A nanobody against the phosphocarrier protein HPr

A phenylalanine, set in a helix just beyond a pair of arginines, marks the site we are studying on HPr, the phosphocarrier protein of the phosphotransferase system in Bacillota. Whenever we speak of an effect on binding, it comes from a calculation on a modelled structure, with no experiment behind either.

The target: MKELQYVIKDSAGIHARPAGLLVKKAAEFSSKITLKKDGKSADARRLFAIMGLGAKQGENLTIEIDGADEDAAAEAFQAFLAENL

The starting nanobody: EVQLVESGGGLVQPGGSLRLSCAASGRTLGTYEMGWYRQAPGKGRELVAGISSDTGFKGYADSVKGRFTISRDNAKNTLYLQMNSLRPEDTAVYYCAFIDIYPSGGRYRYVVYWGQGTLVTVSS

Backbone model:
């Protein structure tokens, strides 16, 4: 299992556009990818679960990645987060 | 395998309200999401609001937050969109979407089922 920590920089948080891109990125991998914030969890493959997480600028997002391709997924998500959030 | 029937569209004046309904039937394969998308003339289809079946979390497009409320009646398998304080820019065909996600070929596959749409016109 891999775990990432990321502080959100986007002023609108995880709104519809970055959420849609995130879902597409997550679908490239077989690993289970879970986003966590303040005790709430969302499957990274579920658009409305991600948006409903309510993650805002300045909040810390935990990303858990567990599966056969978790190393590749973690690398890709690190880049995705820096570029889009 | 999933069938969606939207209703509730119509002509309404600015500031008015409408309630859209989407009745879903057929078998589900697991957890899913349902939502409303809309397409204005000459534009692409855009997200309006949705609900995830596994968490019950709701997502809204920024343009509709505070005016639209999504809900679901699980007993009737029906999705609702309450649209208040309607504006001319809300004029569009509104589509119900059922989004099923399942593993296939070492990845996850998304299958989206769409209704035929219901027209909402906001005009004085």
């Amino acid at each position: 299992m891999k775990e990432l920590q990321y502080v959100i920089k986007d002023s609108a948080g995880i709104h519809a556009r970055p959420a849609g891109l995130l879902v597409k990125k997550a679908a490239e991998f077989s690993s289970k990818i879970t986003l966590k914030k303040d005790g709430k969890s969302a499957d990274a493959r579920r658009l409305f679960a991600i948006m409903g997480l309510g993650a805002k600028q300045g909040e810390n997002l935990t990303i858990e990645i567990d599966g056969a391709d978790e190393d590749a997924a973690a690398e890709a998500f690190q880049a995705f987060l820096a570029e889009n959030l | 395998e999933v069938q969606l029937v939207e209703s509730g569209g119509g002509l309404v004046q600015p500031g008015g309200s409408l309630r859209l309904s989407c009745a879903a039937s057929g078998r589900t394969l697991g957890t899913y999401e349902m939502g409303w998308y809309r397409q204005a003339p000459g534009k692409g289809r855009e997200l309006v609001a949705g609900i995830s079946s596994d968490t019950g979390f709701k997502g809204y497009a920024d343009s509709v937050k505070g005016r639209f409320t999504i809900s679901r009646d699980n007993a009737k398998n029906t999705l609702y969109l309450q649209m208040n304080s309607l504006r001319p820019e809300d004029t569009a065909v509104y589509y119900c979407a059922f989004i099923d996600i399942y593993p296939s070929g070492g990845r996850y596959r998304y299958v989206v089922y769409w209704g035929q749409g219901t027209l909402v016109t906001v005009s004085s």

Residues are numbered sequentially along each chain, without an antibody numbering scheme. Every edit is to the binder, and each variant is compared with the current lead, which at first is the starting design.

1. Is this binder improved by p.Ser52Thr + p.Lys58Thr + p.Ile101Arg + p.Tyr110Leu? In CDR2, Ser52 rests on the target's Ala49, and Lys58 grazes its Phe48 and Gly52. In CDR3, Ile101 brushes the target's Arg45 and Arg46, while Tyr110 lies against its Val23 and Ala27 and hydrogen-bonds to the Arg45 backbone. It appears not; predicted binding worsens. No reliable pose emerges. An arginine beside the target's arginines may be repelled, but these edits cannot be judged separately.

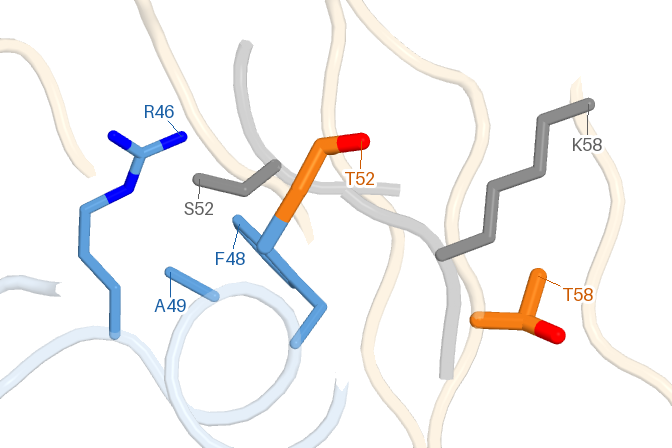
The p.Ser52Thr + p.Lys58Thr edits near target Arg46, Phe48 and Ala49, with old side chains gray, new ones orange and target residues blue. These views use one predicted model apiece and draw its polar contacts as dashes; the text follows the consensus of the predictions, so the two can differ.

2. Would the p.Tyr32Glu + p.Ser52Asp + p.Tyr110Leu variant be preferred over the current lead? Tyr32, in CDR1, only skims the target's Arg46; Ser52 meets its Ala49, and Tyr110 its Val23, Ala27 and Arg45. Yes, it is predicted to bind far better, and it becomes the lead. Asp52 forms a salt bridge with Arg46 and sits against Phe48 and Ala49, while Glu32 and Leu110 make only glancing contact. The binder's Ile99 now reaches Phe48 and its Ile101 settles on Arg45, although its Tyr108 loses a hydrogen bond to that arginine. The new charge pair is a plausible reason for the gain, but this variant does not isolate it.

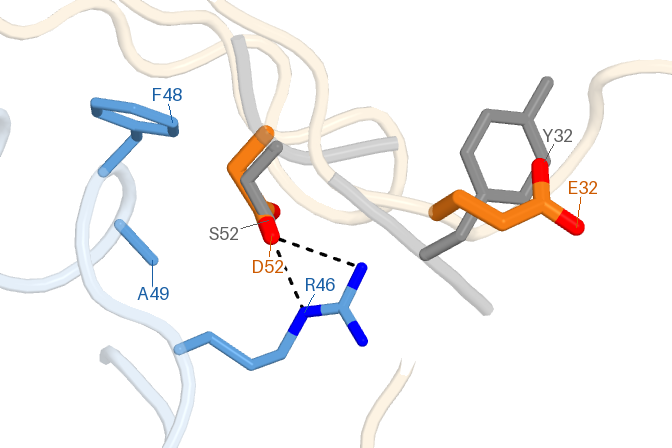
The p.Ser52Asp + p.Tyr32Glu edits with target Arg46, Phe48 and Ala49.

3. How should we classify the effect of p.Glu33His on affinity: enhancing, neutral or detrimental? Glu33, in CDR1, lies along the target's Arg46, Leu47 and Phe48 and hydrogen-bonds to the backbone of Leu47, Phe48 and Ala49. Strongly detrimental, by prediction. The variant has no dependable pose. A carboxylate suits the free backbone NH groups at the start of a helix, and a histidine ring probably cannot cap them in the same way.

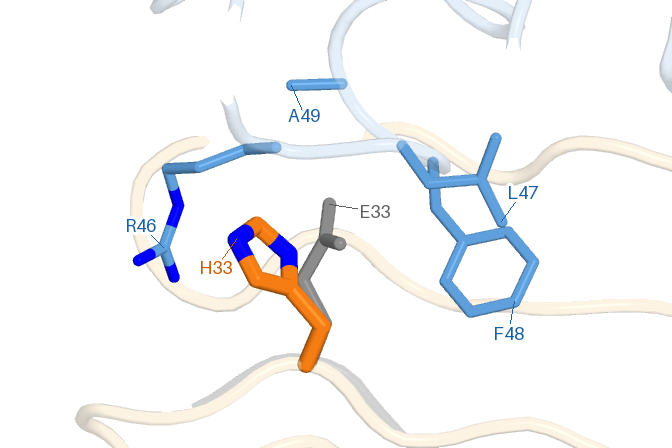
The p.Glu33His variant laid onto the earlier pose, with target Arg46, Leu47, Phe48 and Ala49.

4. How does p.Gly35Ala alter the way the binder recognises the target? Gly35, at the end of CDR1, is just within reach of the target's Phe48. Modelled recognition worsens sharply. Ala35 does press on Phe48, but the binder's Glu33 loses its hydrogen bond to the Ala49 backbone, and its Phe57 leaves the target's Lys40. Even a methyl group seems to take up room that the ring needs, so an added contact can cost more than it brings.

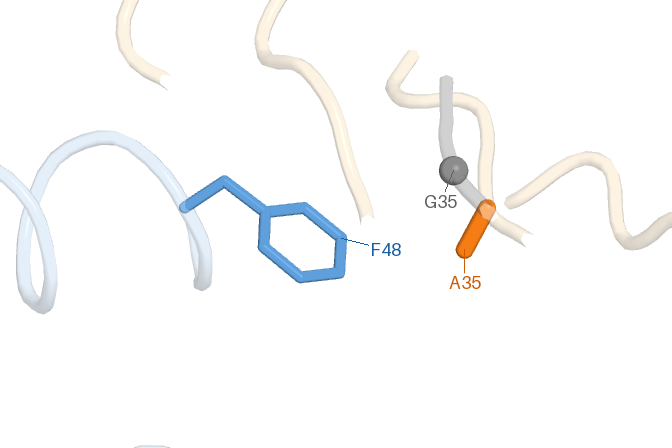
The p.Gly35Ala edit beside target Phe48.

5. Does p.Asp52Ser improve the binder? Asp52 pairs with the target's Arg46 and touches its Phe48 and Ala49. It appears not; predicted binding is much worse, and the model finds no convincing placement. This edit restores the original serine alone, so it shows that the lead depends on Asp52, most likely for its salt bridge.

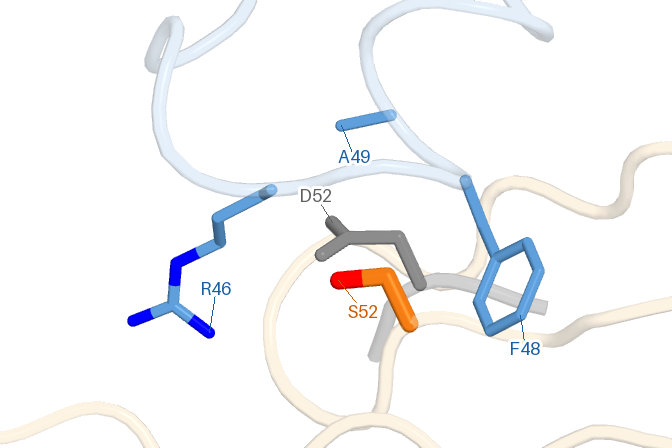
The p.Asp52Ser edit with target Arg46, Phe48 and Ala49.

6. Would we prefer p.Gly35Tyr + p.Phe57Val + p.Ile101Asn + p.Gly106Ser to the current lead? Gly35 skims the target's Phe48, and CDR2's Phe57 covers its Lys40, Ala49 and Gly52. Ile101 leans on its Arg45, and CDR3's Gly106 grazes its Phe29 and Ser30. No, the lead is predicted to bind far better. The variant lacks a trustworthy pose. Tyrosine probably crowds a spot where even alanine is costly, and valine offers less surface than phenylalanine, but no single edit can be blamed.

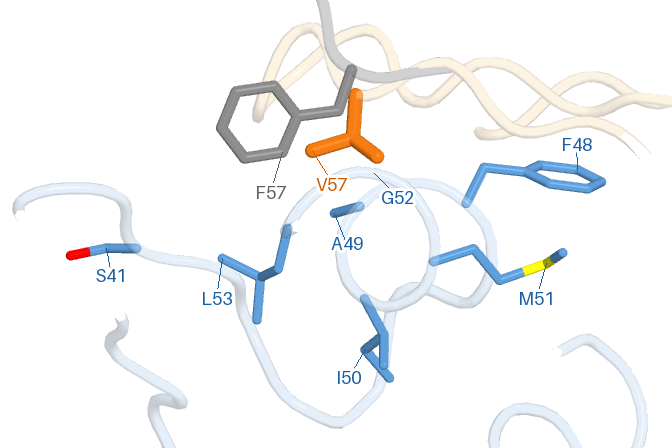
The p.Phe57Val edit, with the variant laid onto the earlier pose, near target Phe48, Ala49, Gly52 and Leu53.

7. Is p.Gly50Ser + p.Asp52Ser + p.Ser53Thr enhancing, neutral or detrimental for affinity? All lie in CDR2: Gly50 brushes the target's Phe48, Asp52 holds its Arg46, and Ser53 lightly meets that arginine. The calculation says markedly detrimental. The binder adopts a different pose, in which Ser50 skims Arg46 and neither Ser52 nor Thr53 keeps a stable contact. Losing Asp52 could be explanation enough, so we learn little about the other edits.

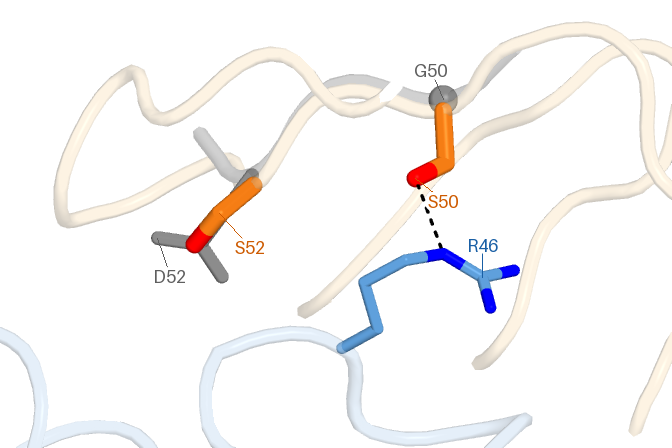
The p.Asp52Ser + p.Gly50Ser edits near target Arg46, with the old binder laid onto the new pose.

8. What does p.Ser53Gly + p.Gly59Arg + p.Arg107Ser do to recognition? Ser53 grazes the target's Arg46, CDR2's Gly59 grazes its Phe48 and Met51, and CDR3's Arg107 rests against its Glu28. Predicted recognition becomes much worse, with no well-defined pose. The variant puts a charge beside a nonpolar patch and removes one from beside a glutamate. Either might hurt, as might a more flexible backbone at position 53.

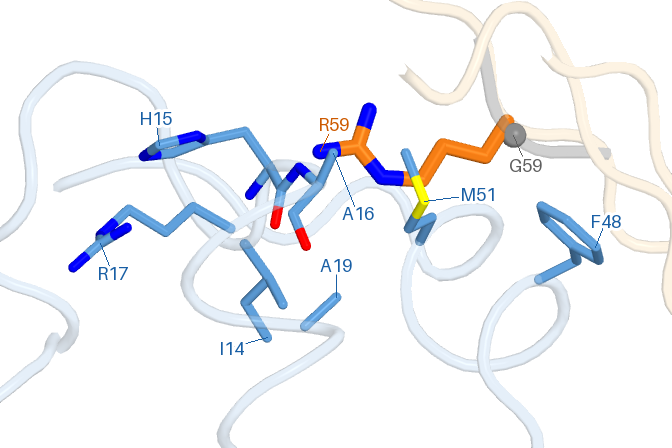
The p.Gly59Arg edit, with the variant laid onto the earlier pose, near target Ala16, Arg17, Phe48 and Met51.

9. Is the binder any better with p.Ile101Lys? Ile101 lies against the target's Arg45. It appears not; computed binding falls steeply, and no credible pose remains. Lysine would bring a positive charge close to both Arg45 and Arg46. Repulsion is the likely problem, which also fits the variant carrying arginine here.

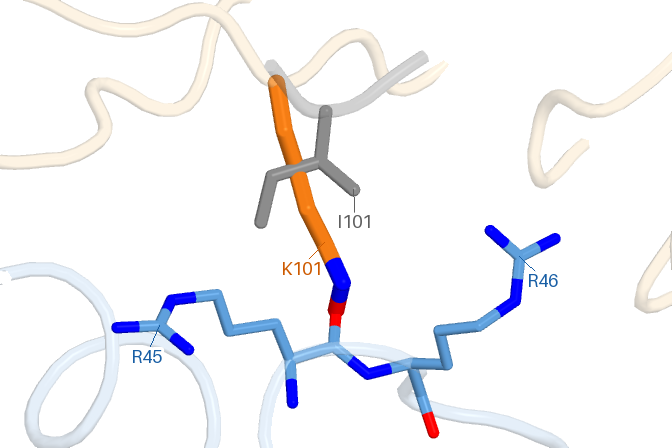
The p.Ile101Lys edit with target Arg45 and Arg46.

10. Would p.Glu33Met engage the target better than the current lead? Glu33 runs alongside the target's Arg46, Leu47 and Phe48 and bonds to the backbone at the start of their helix. No, the prediction heavily favors the lead. The variant cannot be placed with confidence. Methionine has roughly the reach of glutamate but no carboxylate, which suggests that filling this space is not enough without the hydrogen bonds.

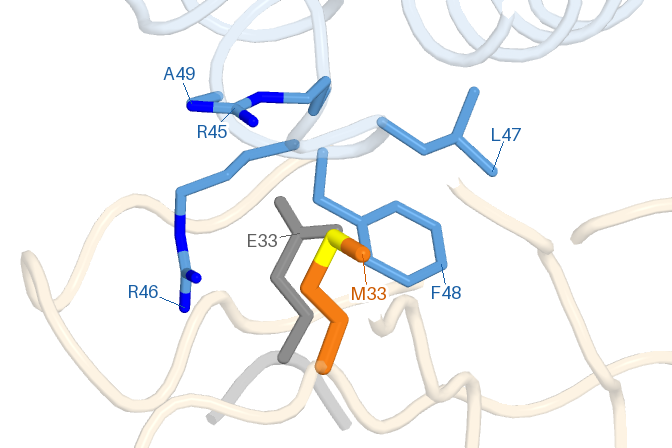
The p.Glu33Met edit with target Arg46, Leu47, Phe48 and Ala49.

11. How would you classify p.Asp54Thr + p.Lys58Arg + p.Gly106Val + p.Tyr108Phe: enhancing, neutral or detrimental? CDR2's Asp54 forms a salt bridge with the target's Arg46. Lys58 skims its Phe48, Met51 and Gly52, and Gly106 its Phe29 and Ser30. CDR3's Tyr108 rests on the target's Ala27 and Arg45, with a backbone-to-backbone hydrogen bond to Ala27. The predicted effect is strongly detrimental. Phe108 keeps the tyrosine's contacts, and Arg58 and Val106 remain marginal, but Thr54 only brushes Arg46. The lost salt bridge is the most visible difference, though its share of the cost is unknown.

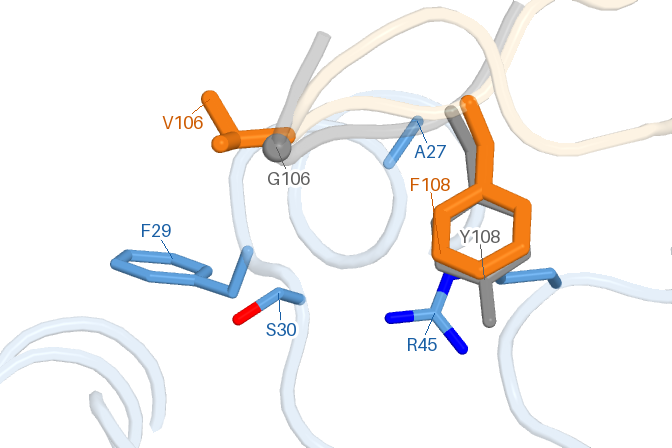
The p.Tyr108Phe + p.Gly106Val edits with target Ala27, Phe29, Ser30 and Arg45.

12. How does recognition change with p.Gly35Asn? Gly35 makes only faint contact with the target's Phe48. In the model it worsens greatly, and the pose becomes unreliable. Small, aromatic and polar replacements have now all fared poorly here, the aromatic one alongside other edits. The simplest inference is that glycine's lack of a side chain leaves room for Phe48.

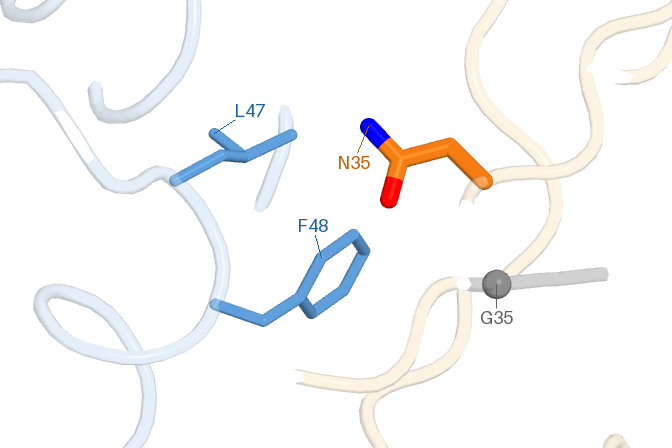
The p.Gly35Asn edit with target Leu47 and Phe48.

13. Is this binder improved by p.Gly59Val? Gly59 sits at the edge of contact with the target's Phe48 and Met51. It appears so; predicted binding is better, and the variant becomes the lead. Val59 fits against both residues. A compact nonpolar side chain probably fills spare room beside this hydrophobic patch. Notice that the binder's Gly35 and Gly59 both graze the same ring, yet respond quite differently to added bulk.

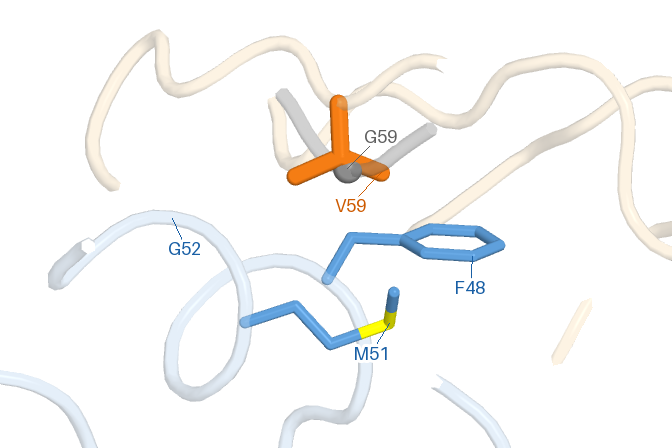
The p.Gly59Val edit with target Phe48, Met51 and Gly52.

14. Would p.Thr31Val + p.Glu33Asp + p.Asp52Val + p.Arg107Ser be preferred over the current lead? CDR1's Thr31 hydrogen-bonds through its backbone to the target's Arg46. Glu33 caps the target helix, Asp52 pairs with Arg46, and Arg107 meets the target's Glu28. No, the lead is expected to bind much better. Asp33 and the binder's Asp54 form salt bridges with Arg46, but the hydrogen bonds from positions 31 and 33 are gone. Val31 touches Arg46, Val52 keeps only nonpolar contacts, and Ser107 meets Glu28 and Phe29. The binder's Leu110 gains the target's Val23, while its Phe57 leaves Lys40, Ala49 and Leu53. Aspartate may be too short to cap the helix, and pairing with Arg46 from elsewhere does not seem to make up for the losses.

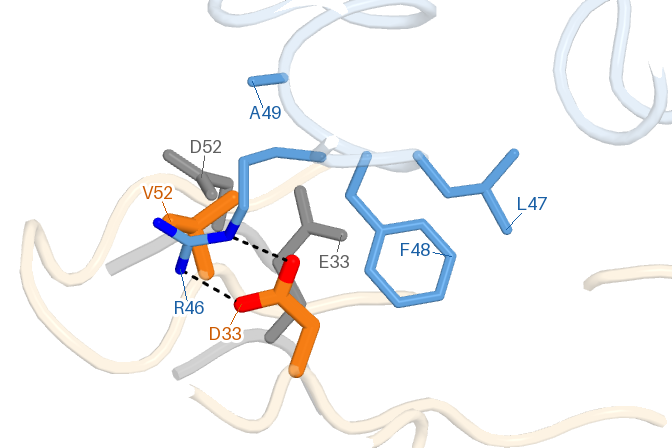
The p.Glu33Asp + p.Asp52Val edits with target Arg46, Leu47, Phe48 and Ala49.

15. Is the effect of p.Ile99Leu on affinity enhancing, neutral or detrimental? Ile99, in CDR3, lies against the target's Phe48. About neutral, by prediction, so the lead stays as it is. Leu99 keeps that contact and also reaches the target's Leu47. These side chains match in size and are both nonpolar, and apparently either serves.

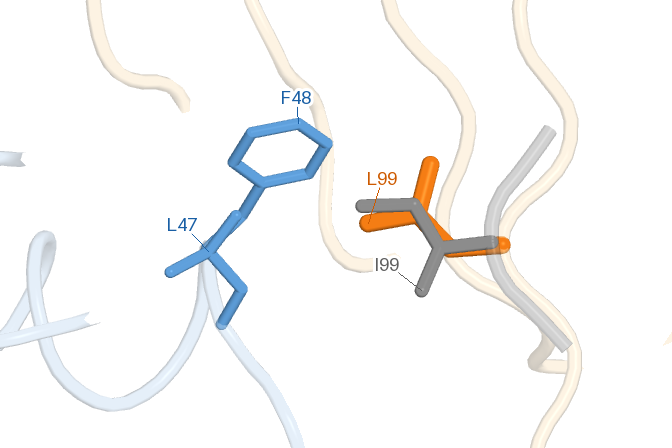
The p.Ile99Leu edit with target Leu47 and Phe48.

16. How does p.Thr31Arg + p.Ile51Leu + p.Ile99Leu + p.Ile101Thr alter recognition? Thr31 bonds through its backbone to the target's Arg46. CDR2's Ile51 skims the target's Phe48, Ile99 rests on that ring, and Ile101 leans on its Arg45. Predicted recognition improves, and all these edits are carried forward. Arg31 and Leu51 keep the old contacts, and Leu99 again adds the target's Leu47. Thr101 stays against Arg45 and gains a hydrogen bond to its backbone, while the binder's Leu110 settles onto the target's Val23, Lys24 and Ala27. Since Leu99 alone makes little difference, the new bond and closer CDR3 packing are plausible causes, though neither is isolated.

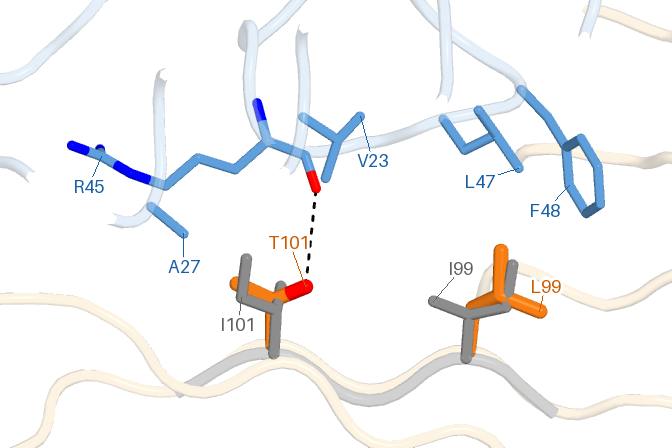
The p.Ile99Leu + p.Ile101Thr edits with target Val23, Ala27, Arg45, Leu47 and Phe48.

17. Does p.Asp54Ser + p.Arg107Ser + p.Leu110Gly make a better binder? In this lead, Asp54 only brushes the target's Arg46, Arg107 meets its Glu28, and Leu110 covers its Val23, Lys24 and Ala27. It appears not; predicted binding is far worse, and no pose is well supported. Glycine cannot supply leucine's nonpolar surface, and both serines remove a charge near an opposite one. Any of these might contribute.

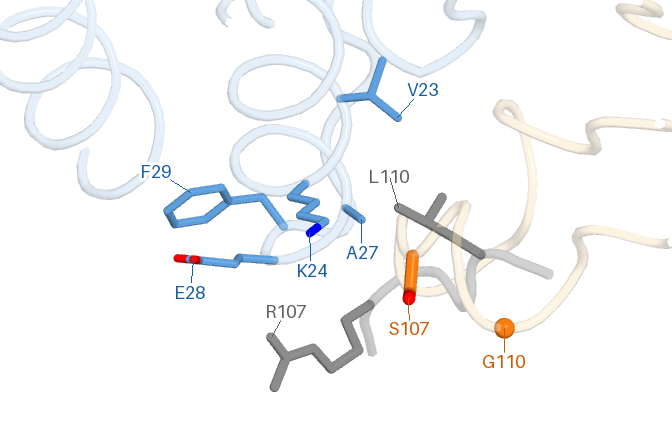
The p.Arg107Ser + p.Leu110Gly edits, with the variant laid onto the earlier pose, near target Val23, Lys24, Ala27 and Glu28.

18. Would the p.Val59Arg variant be preferred over the current lead? Val59 sits against the target's Phe48 and Met51. No, the lead is computed to bind far better. Arg59 still touches both residues, but its neighbours rearrange. The binder's framework Leu47 loses Met51, and its Phe57 moves from the target's Lys40 and Ala49 to Phe48 and Met51. A long, charged side chain seems to disturb the packing that valine completes.

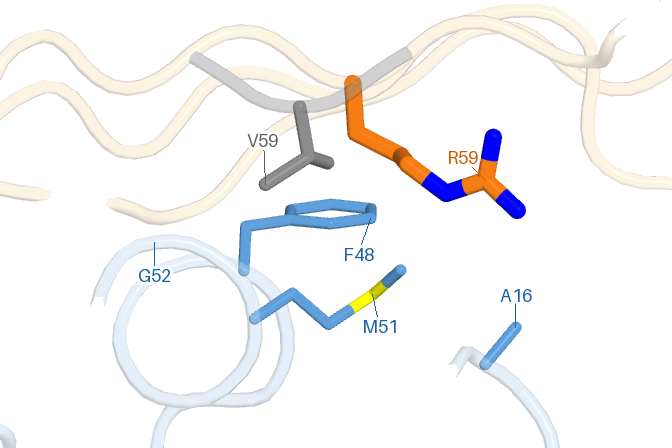
The p.Val59Arg edit with target Ala16, Phe48, Met51 and Gly52.

The best design is therefore variant 16, which has a confidently modelled interface and is predicted to bind far better than the start. It carries p.Thr31Arg + p.Tyr32Glu + p.Ile51Leu + p.Ser52Asp + p.Gly59Val + p.Ile99Leu + p.Ile101Thr + p.Tyr110Leu.

Its sequence: EVQLVESGGGLVQPGGSLRLSCAASGRTLGREEMGWYRQAPGKGRELVAGLDSDTGFKVYADSVKGRFTISRDNAKNTLYLQMNSLRPEDTAVYYCAFLDTYPSGGRYRLVVYWGQGTLVTVSS

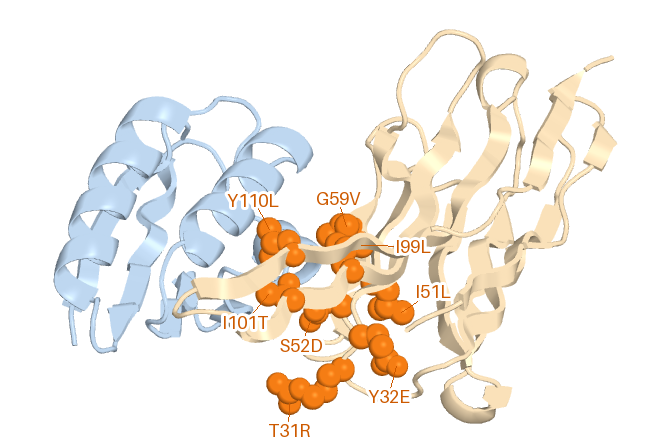
The final complex, with the target pale blue, the binder pale orange and side chains that differ from the start as orange spheres.

So what does this target want? The predictions most clearly favor a glutamate at binder position 33, to cap the helix at the target's Leu47, Phe48 and Ala49, and an aspartate at 52, to pair with its Arg46. Around the target's Phe48 and Met51 they favor nonpolar side chains of modest size: valine at 59 and leucine or isoleucine at 99, alongside the framework Leu47, with glycine kept at 35 to leave room.

With less certainty, since these positions change only in combinations, they favor phenylalanine at 57 over the target's Ala49 and Gly52, an aromatic ring at 108 against its Ala27 and Arg45, and leucine at 110 on the helix bearing its Val23. The binder's Asp54 and Arg107 also look worth keeping. Position 101 accepts isoleucine, and in the best design holds a threonine that bonds to the target's Arg45 backbone. The predictions argue against a positive charge at 101, arginine at 59, any side chain at 35, and giving up either Glu33 or Asp52.